Q: What is the target?

A: It is a Mon2/Sec7/BIG1-like dimerisation and cyclophilin-binding domain-containing protein from Amygdaloideae, or possibly one domain of it. The structures here are models, and every binding outcome is a prediction drawn from them.

Q: The target sequence is: MACFAVSLVSVVTELLDNSKQDTVRILGCQTLTNFIYSQTDCTYTHTIESLVHKVCKLARQSGEDQQSLRASSLQCLSAMVVL

The starting design, a 92-residue minibinder, is: NNSAVLNEIANALVSVSKEMPDMLPESPEEAEKKFEEKIEELEKFVKEKLKEADKDDAKKLKKVLKILKAAKKSKDPWDMLSYVLRALVIVN

Predicted structure:
Amino acid sequence: MACFAVSLVSVVTELLDNSKQDTVRILGCQTLTNFIYSQTDCTYTHTIESLVHKVCKLARQSGEDQQSLRASSLQCLSAMVVL
Amino acid sequence: NNSAVLNEIANALVSVSKEMPDMLPESPEEAEKKFEEKIEELEKFVKEKLKEADKDDAKKLKKVLKILKAAKKSKDPWDMLSYVLRALVIVN
Repeated sequence: MACFAVSLVSVVTELLDNSKQDTVRILGCQTLTNFIYSQTDCTYTHTIESLVHKVCKLARQSGEDQQSLRASSLQCLSAMVVL
Repeated sequence: NNSAVLNEIANALVSVSKEMPDMLPESPEEAEKKFEEKIEELEKFVKEKLKEADKDDAKKLKKVLKILKAAKKSKDPWDMLSYVLRALVIVN
């Protein structure tokens, strides 16, 4: 197992928690989506599941200028459902 | 973040981070080489912005350079992406 996959989820968590820019939140969701689809086993399923609530919050953002954030968040949730 | 210099660096890190996953389906060797090229472009850009940075921003940019140097040594594309994202945390 590559120990750096845990580091990736950790840095994505910090991006989702700490960024004030939707561009960075979108990047976090896109990165997580790509990581989820790259997985061939369930080693990181529990770790990824801990982010579900955070991604759900982003999918619920209602700003007129937040359509891309909502879309990226929904794509990420869709990937999480496959897990 | 209020700093124009840090915002420019953050935008560059975001752009590279979006492009790097698209390279992963290729062979691991080709992905690693393309990532190294992108990281070298980032290093050049950060060094140029250091000339404009005040003392506080320069401290952050020096940390970013250290992270980007480590990323080039990792030789694993997911590790390289993780380092680029860690640099974004520093300047964001």

Where do they meet?

A: On a mostly helical target surface, where hydrophobic Phe4, Leu8, Val11, Leu15, Val24, Leu27 and Phe35 lie beside polar Glu14, Ser19, Asn34 and Ser38. The binder covers it with helices 1 and 4 and its C-terminus.

Q: What does P21S do, in helix 1?

A: It is expected to enhance affinity, and becomes the best design so far. Proline rests against the target's Asn34, whereas serine hydrogen-bonds to Thr31 and Asn34 and adds a backbone bond to Asn34. Binder Pro25 also replaces Trp78 against Asn34. Removing the rigid ring probably lets this stretch suit its polar neighbours better.

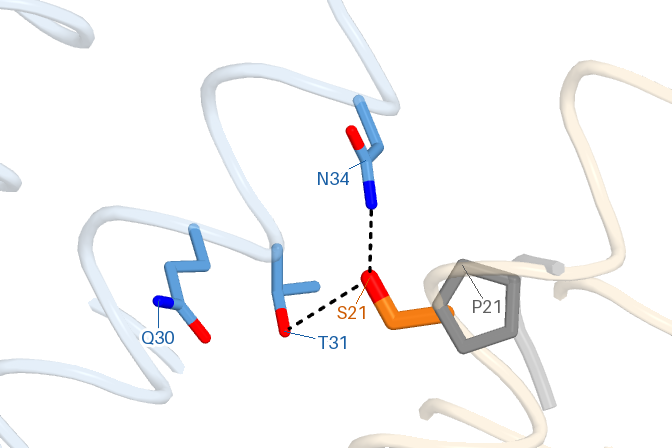
P21S near target Gln30, Thr31 and Asn34, with the old side chain gray, the new one orange and target residues blue. Throughout, dashed lines are the polar contacts of just the one model drawn; the text counts only contacts that most of the models share.

Q: And adding D54S+S82Y+N92D?

A: Predicted affinity rises, and all three are kept. In helix 4, Ser82 only grazes the target, while the larger tyrosine lies against its Phe4, Ser7 and Val11. Terminal Asp92 retains asparagine's hydrogen bond to target Ser19 and adds one to Gln21. Loop position 54 makes no lasting contact either way. Better surface coverage and hydrogen bonding may both help, but their shares cannot be separated.

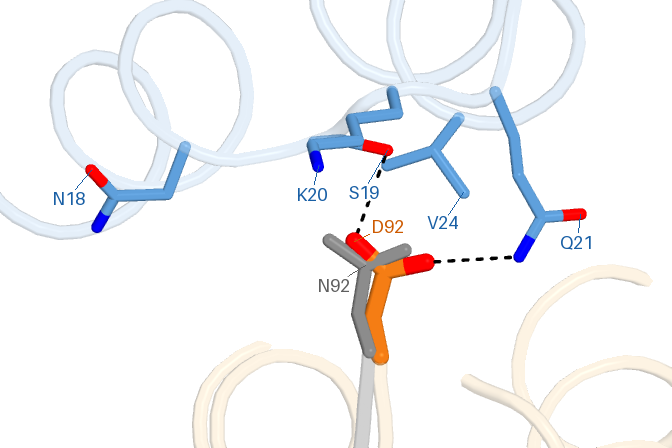
N92D beside target Ser19, Gln21 and Val24.

Q: How does D22E fare?

A: Affinity is expected to stay about the same, so Asp22 remains. This helix 1 aspartate hydrogen-bonds to target Asn34, which the longer glutamate only brushes. That bond appears dispensable.

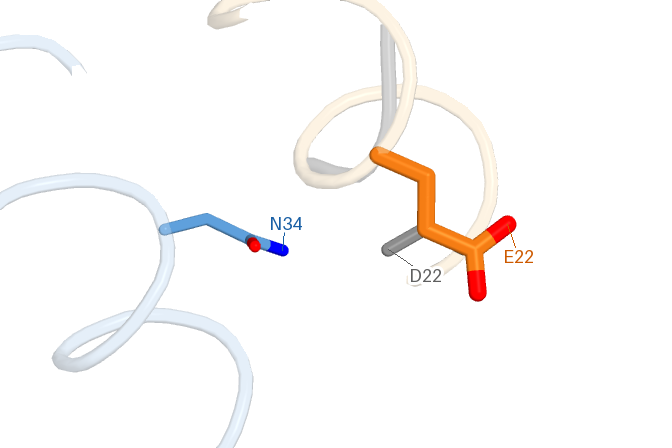
D22E beside target Asn34.

Q: What about D22H+D92F?

A: The pair is expected to reduce affinity sharply and is dropped. No reliable binding arrangement emerges. The aspartates had bonded to target Asn34, Ser19 and Gln21. Phenylalanine's side chain cannot replace the terminal hydrogen bonds, a plausible cost, though histidine may also contribute.

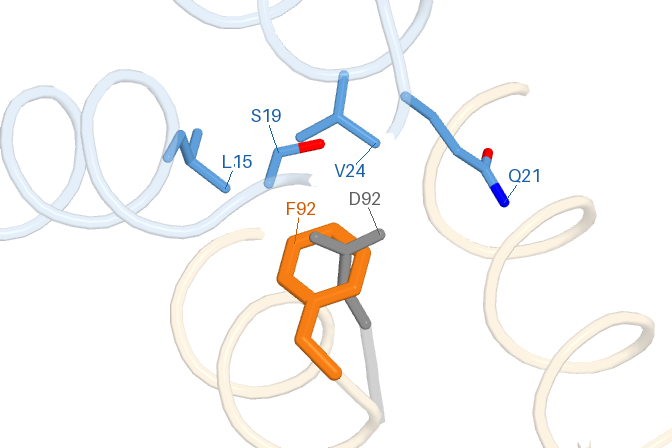
D92F near target Leu15, Ser19, Gln21 and Val24.

Q: What happens with D79M, in helix 4?

A: This mutation should enhance affinity, according to the prediction, and is carried forward. Aspartate scarcely reaches target Phe4, while methionine settles against it. A flexible nonpolar chain is probably a better neighbour for that ring than a short carboxylate.

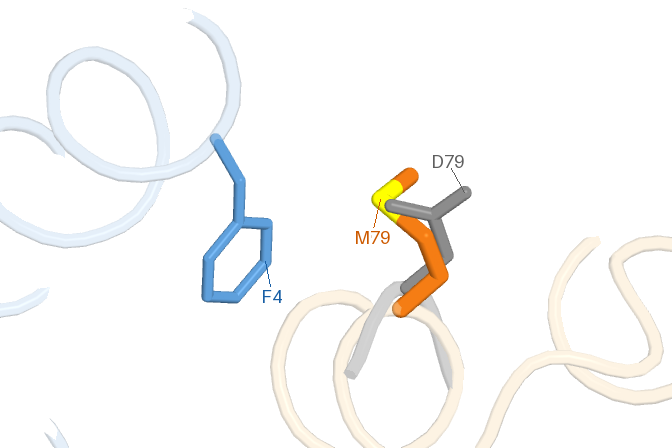
D79M beside target Phe4.

Q: And Y82S+R86H, on the same helix?

A: Reduced affinity is expected, so neither stays. Serine touches target Leu8 but gives up tyrosine's coverage of Phe4, Ser7 and Val11. Binder Arg86 lies against Val11, hydrogen-bonds to Ser10 and forms a salt bridge with Glu14; the shorter histidine merely skims Val11. Either loss could matter.

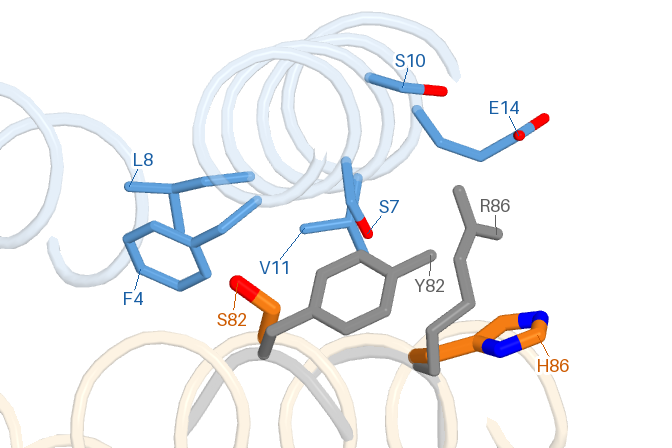
Y82S+R86H near target Phe4, Ser7, Ser10, Val11 and Glu14.

Q: What does K18R do?

A: It leaves predicted affinity essentially unchanged and is not adopted. Lysine, in helix 1, lightly touches target Leu27 and Gln30, and arginine forms a hydrogen bond to Gln30. At the interface's edge, such a bond may offer little over bonding to water.

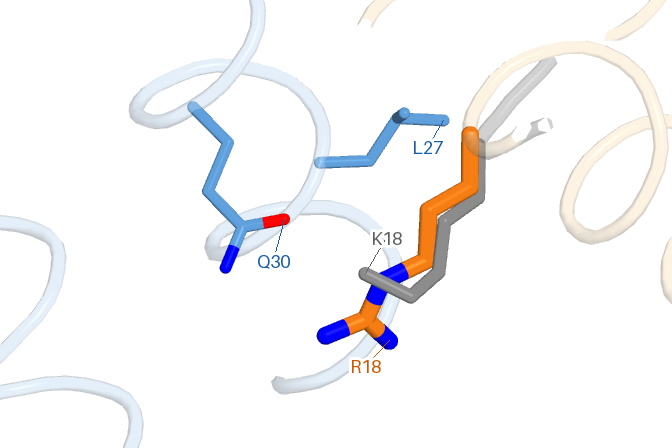
K18R near target Leu27 and Gln30.

Q: How about M79Y+L88I?

A: No real shift in affinity is expected, and the best design so far stands. Tyrosine covers target Phe4 as methionine does, and isoleucine in helix 4 keeps leucine's contacts with Leu15 and Val24. Both positions seem to tolerate another largely hydrophobic shape.

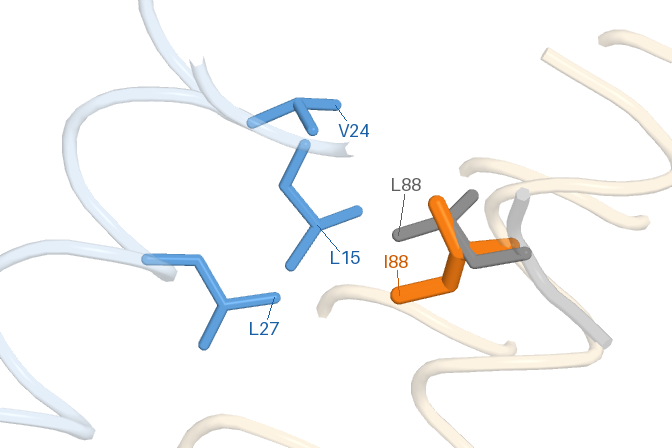
L88I near target Leu15, Val24 and Leu27.

Q: What follows from D22Y+M79K+L85I?

A: A large reduction in predicted affinity, so the variant is discarded. Tyr22 only grazes target Gln30 and Asn34, and Lys79 still meets Phe4 but brings a charge. In helix 4, isoleucine keeps leucine's contacts with target Val11 and Leu15 but trades Leu27 for Thr31. Binder Ser21 and Arg86 lose their bonds to Thr31 and Ser10. This variant alone cannot single out a cause.

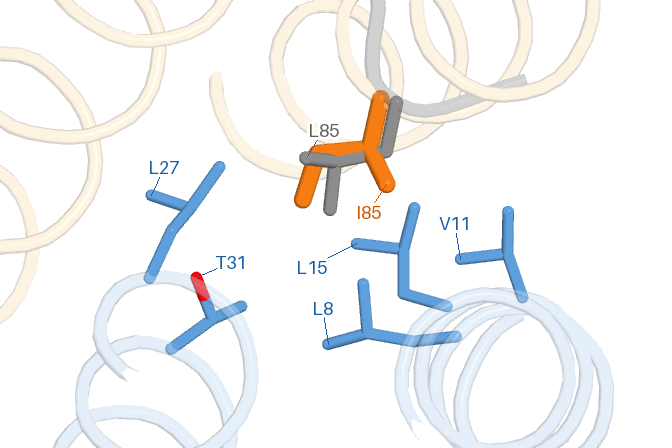
L85I among target Val11, Leu15, Leu27 and Thr31.

Q: And S21G+D76K?

A: Together they are expected to enhance affinity, giving a new best design so far. Glycine gives up serine's side-chain bonds but keeps the backbone bond to target Asn34, and binder Trp78 gains contact with Leu8 and Ser38. Serine's hydroxyl thus appears unnecessary. Loop position 76 has no persistent contact before or after, yet its charge reversal could contribute.

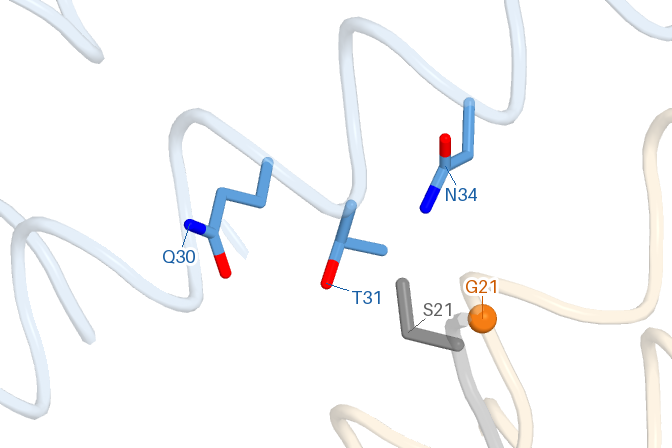
S21G near target Gln30, Thr31 and Asn34.

Q: What about G21P+L81Y+L85E?

A: Affinity is expected to fall steeply, and the variant is set aside. It has no dependable modelled pose. Glutamate puts a charge where binder Leu85 meets target Val11 and Leu27, proline may disturb the backbone bond to Asn34, and tyrosine adds bulk where Leu81 just reaches Thr31. Any of these could be responsible.

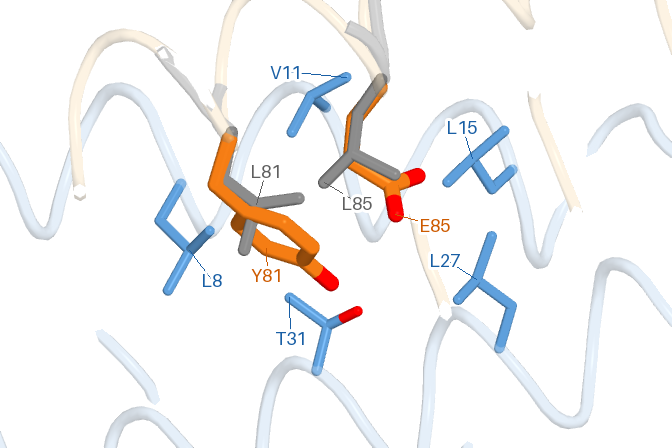
L85E and L81Y, laid onto the earlier design's pose, near target Val11, Leu27 and Thr31.

Q: What does L85I do alone?

A: It is expected to reduce affinity greatly, so leucine stays. Isoleucine touches target Val11, Leu15 and Thr31 but loses Leu27, and binder Arg86 again loses its bond to Ser10. Branching next to the backbone likely fits this central spot poorly, even with hydrophobicity preserved. That could also explain much of the D22Y+M79K+L85I result.

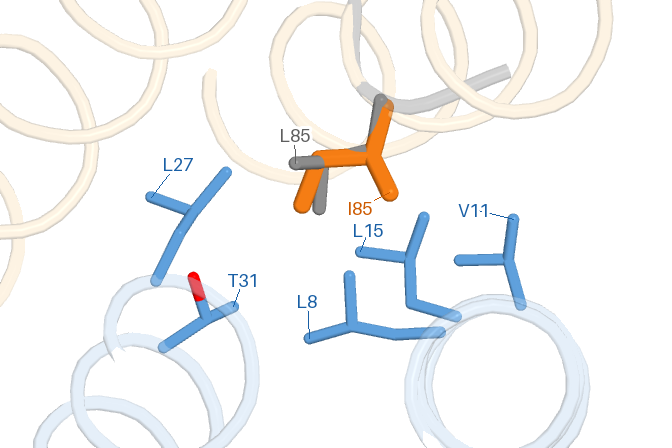
L85I among target Leu8, Val11, Leu15, Leu27 and Thr31.

Q: How does W78I+L88W+V89K fare?

A: Predicted affinity drops heavily, and none is retained. No trustworthy pose is found, so explanations are tentative. Isoleucine is probably too small to span target Phe4, Leu8, Asn34, Phe35 and Ser38 as binder Trp78 does. Farther along helix 4, tryptophan may crowd target Leu15 and Val24, while lysine brings charge where valine meets Glu14 and Leu15.

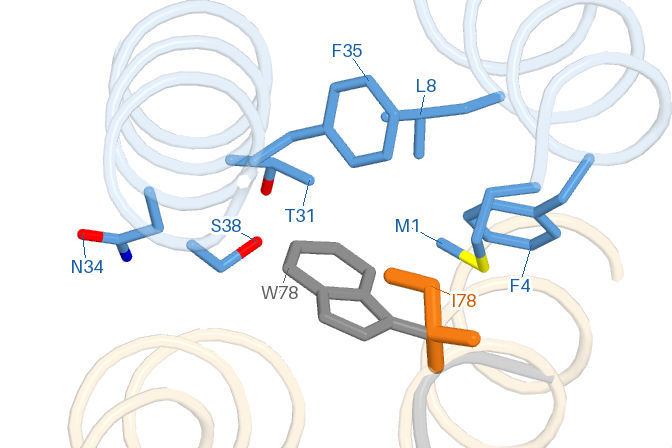
W78I, laid onto the earlier design's pose, near target Phe4, Leu8, Asn34, Phe35 and Ser38.

Q: And S17F+L85I+R86K?

A: The expectation is much lower affinity, and the variant is rejected. In helix 1, phenylalanine adds target Leu15 to serine's contact with Leu27, but binder Val14 and Ile85 both lose Leu27. Lys86 keeps Val11 without arginine's links to Ser10 and Glu14. Since L85I is so costly alone, the other two mutations are hard to judge.

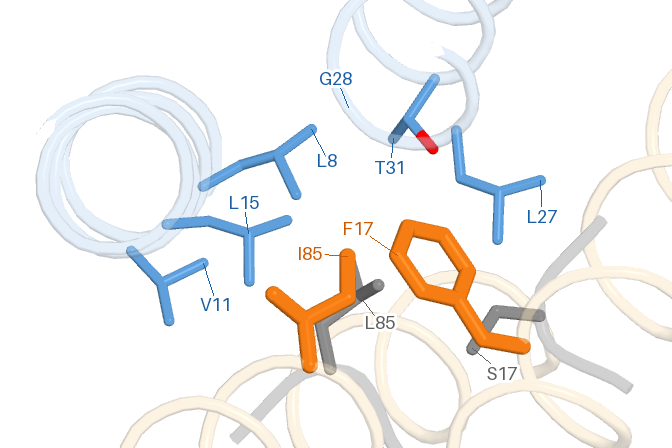
L85I and S17F near target Val11, Leu15 and Leu27.

Q: What happens with L81D, in helix 4?

A: A major reduction in affinity is predicted, so Leu81 remains. Leucine hardly touches target Thr31, whereas aspartate sits against Thr31 and Leu27. Meanwhile binder Val14 loses Leu27, and Gly21 and Asp22 lose their bonds to Asn34. Burying a charge is probably costly here, and leucine may also support the binder's own fold.

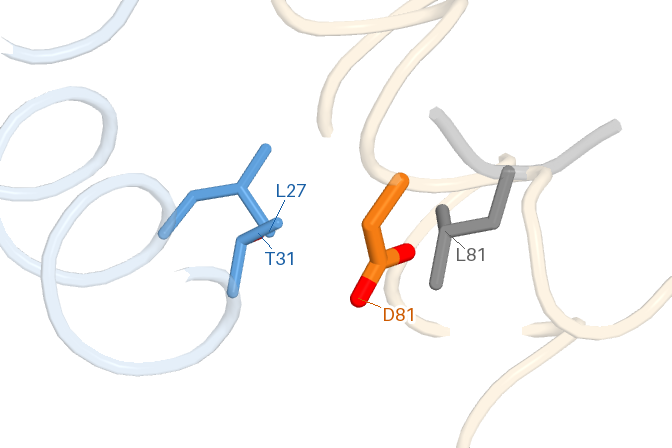
L81D near target Leu27 and Thr31, with the old binder laid onto the new pose.

Q: What about R86F?

A: It is expected to reduce affinity and is not kept. Phenylalanine still meets target Val11 but cannot bond to Ser10 or pair with Glu14. The binder shifts, with Val14 and Ser17 leaving Leu27. Arginine's polar tip seems to help hold the pose.

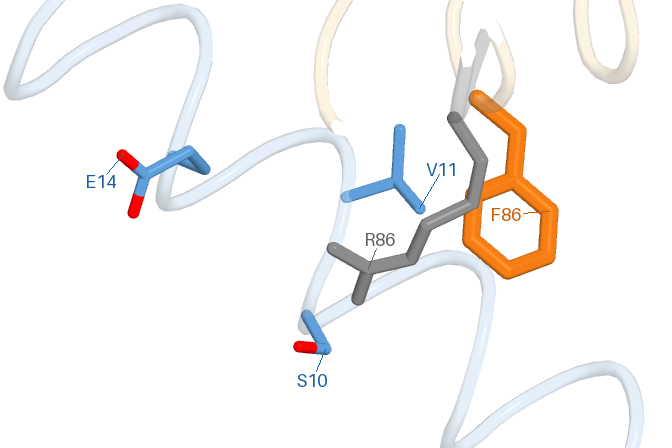
R86F near target Ser10, Val11 and Glu14.

Q: And K18S?

A: Expected affinity holds roughly steady, so lysine stays. Both side chains only brush target Leu27 and Gln30. Like K18R, this suggests the position matters little.

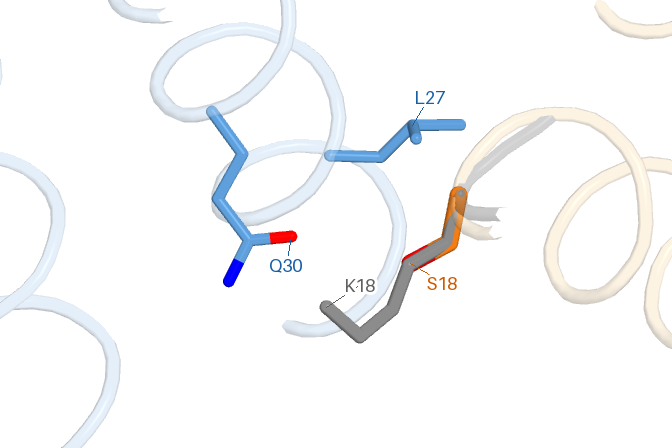
K18S near target Leu27 and Gln30.

Q: Which design is best overall?

A: The one carrying P21G+D54S+D76K+D79M+S82Y+N92D. It has a confidently modelled interface and is expected to have far higher affinity than the start.

Its sequence is: NNSAVLNEIANALVSVSKEMGDMLPESPEEAEKKFEEKIEELEKFVKEKLKEASKDDAKKLKKVLKILKAAKKSKKPWMMLYYVLRALVIVD

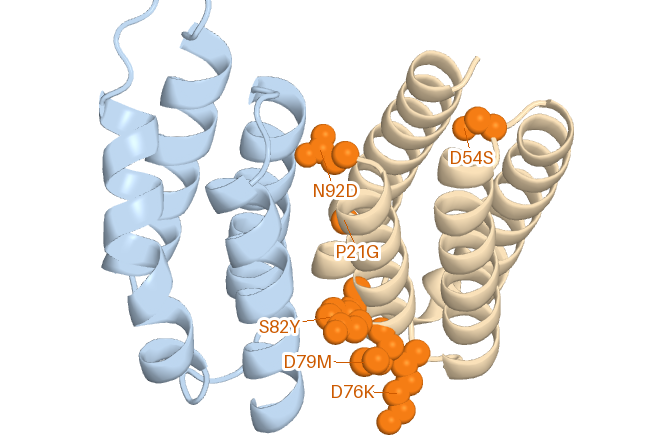
The final complex, with the target pale blue, the binder pale orange and side chains that differ from the start as orange spheres.

Q: What does this target want from a binder?

A: The predictions favor a hydrophobic face on helix 4 with polar anchors alongside. Binder Leu85 suits target Val11 and Leu27, and Arg86 reaches Ser10 and Glu14; single mutations support both. With less isolated evidence, they favor broad aromatics at binder positions 78 and 82 and medium aliphatic residues at 88 and 89. Methionine, or apparently tyrosine, at 79 covers target Phe4, and Asp92 bonds to target Ser19 and Gln21.

On helix 1, they favor Val14 and Ser17 against target Leu27, and a small residue at 21 whose backbone bonds to Asn34, while 18 tolerates varied polar side chains. They argue against proline at 21, aspartate at 81, isoleucine at 85 and losing arginine's polar reach at 86.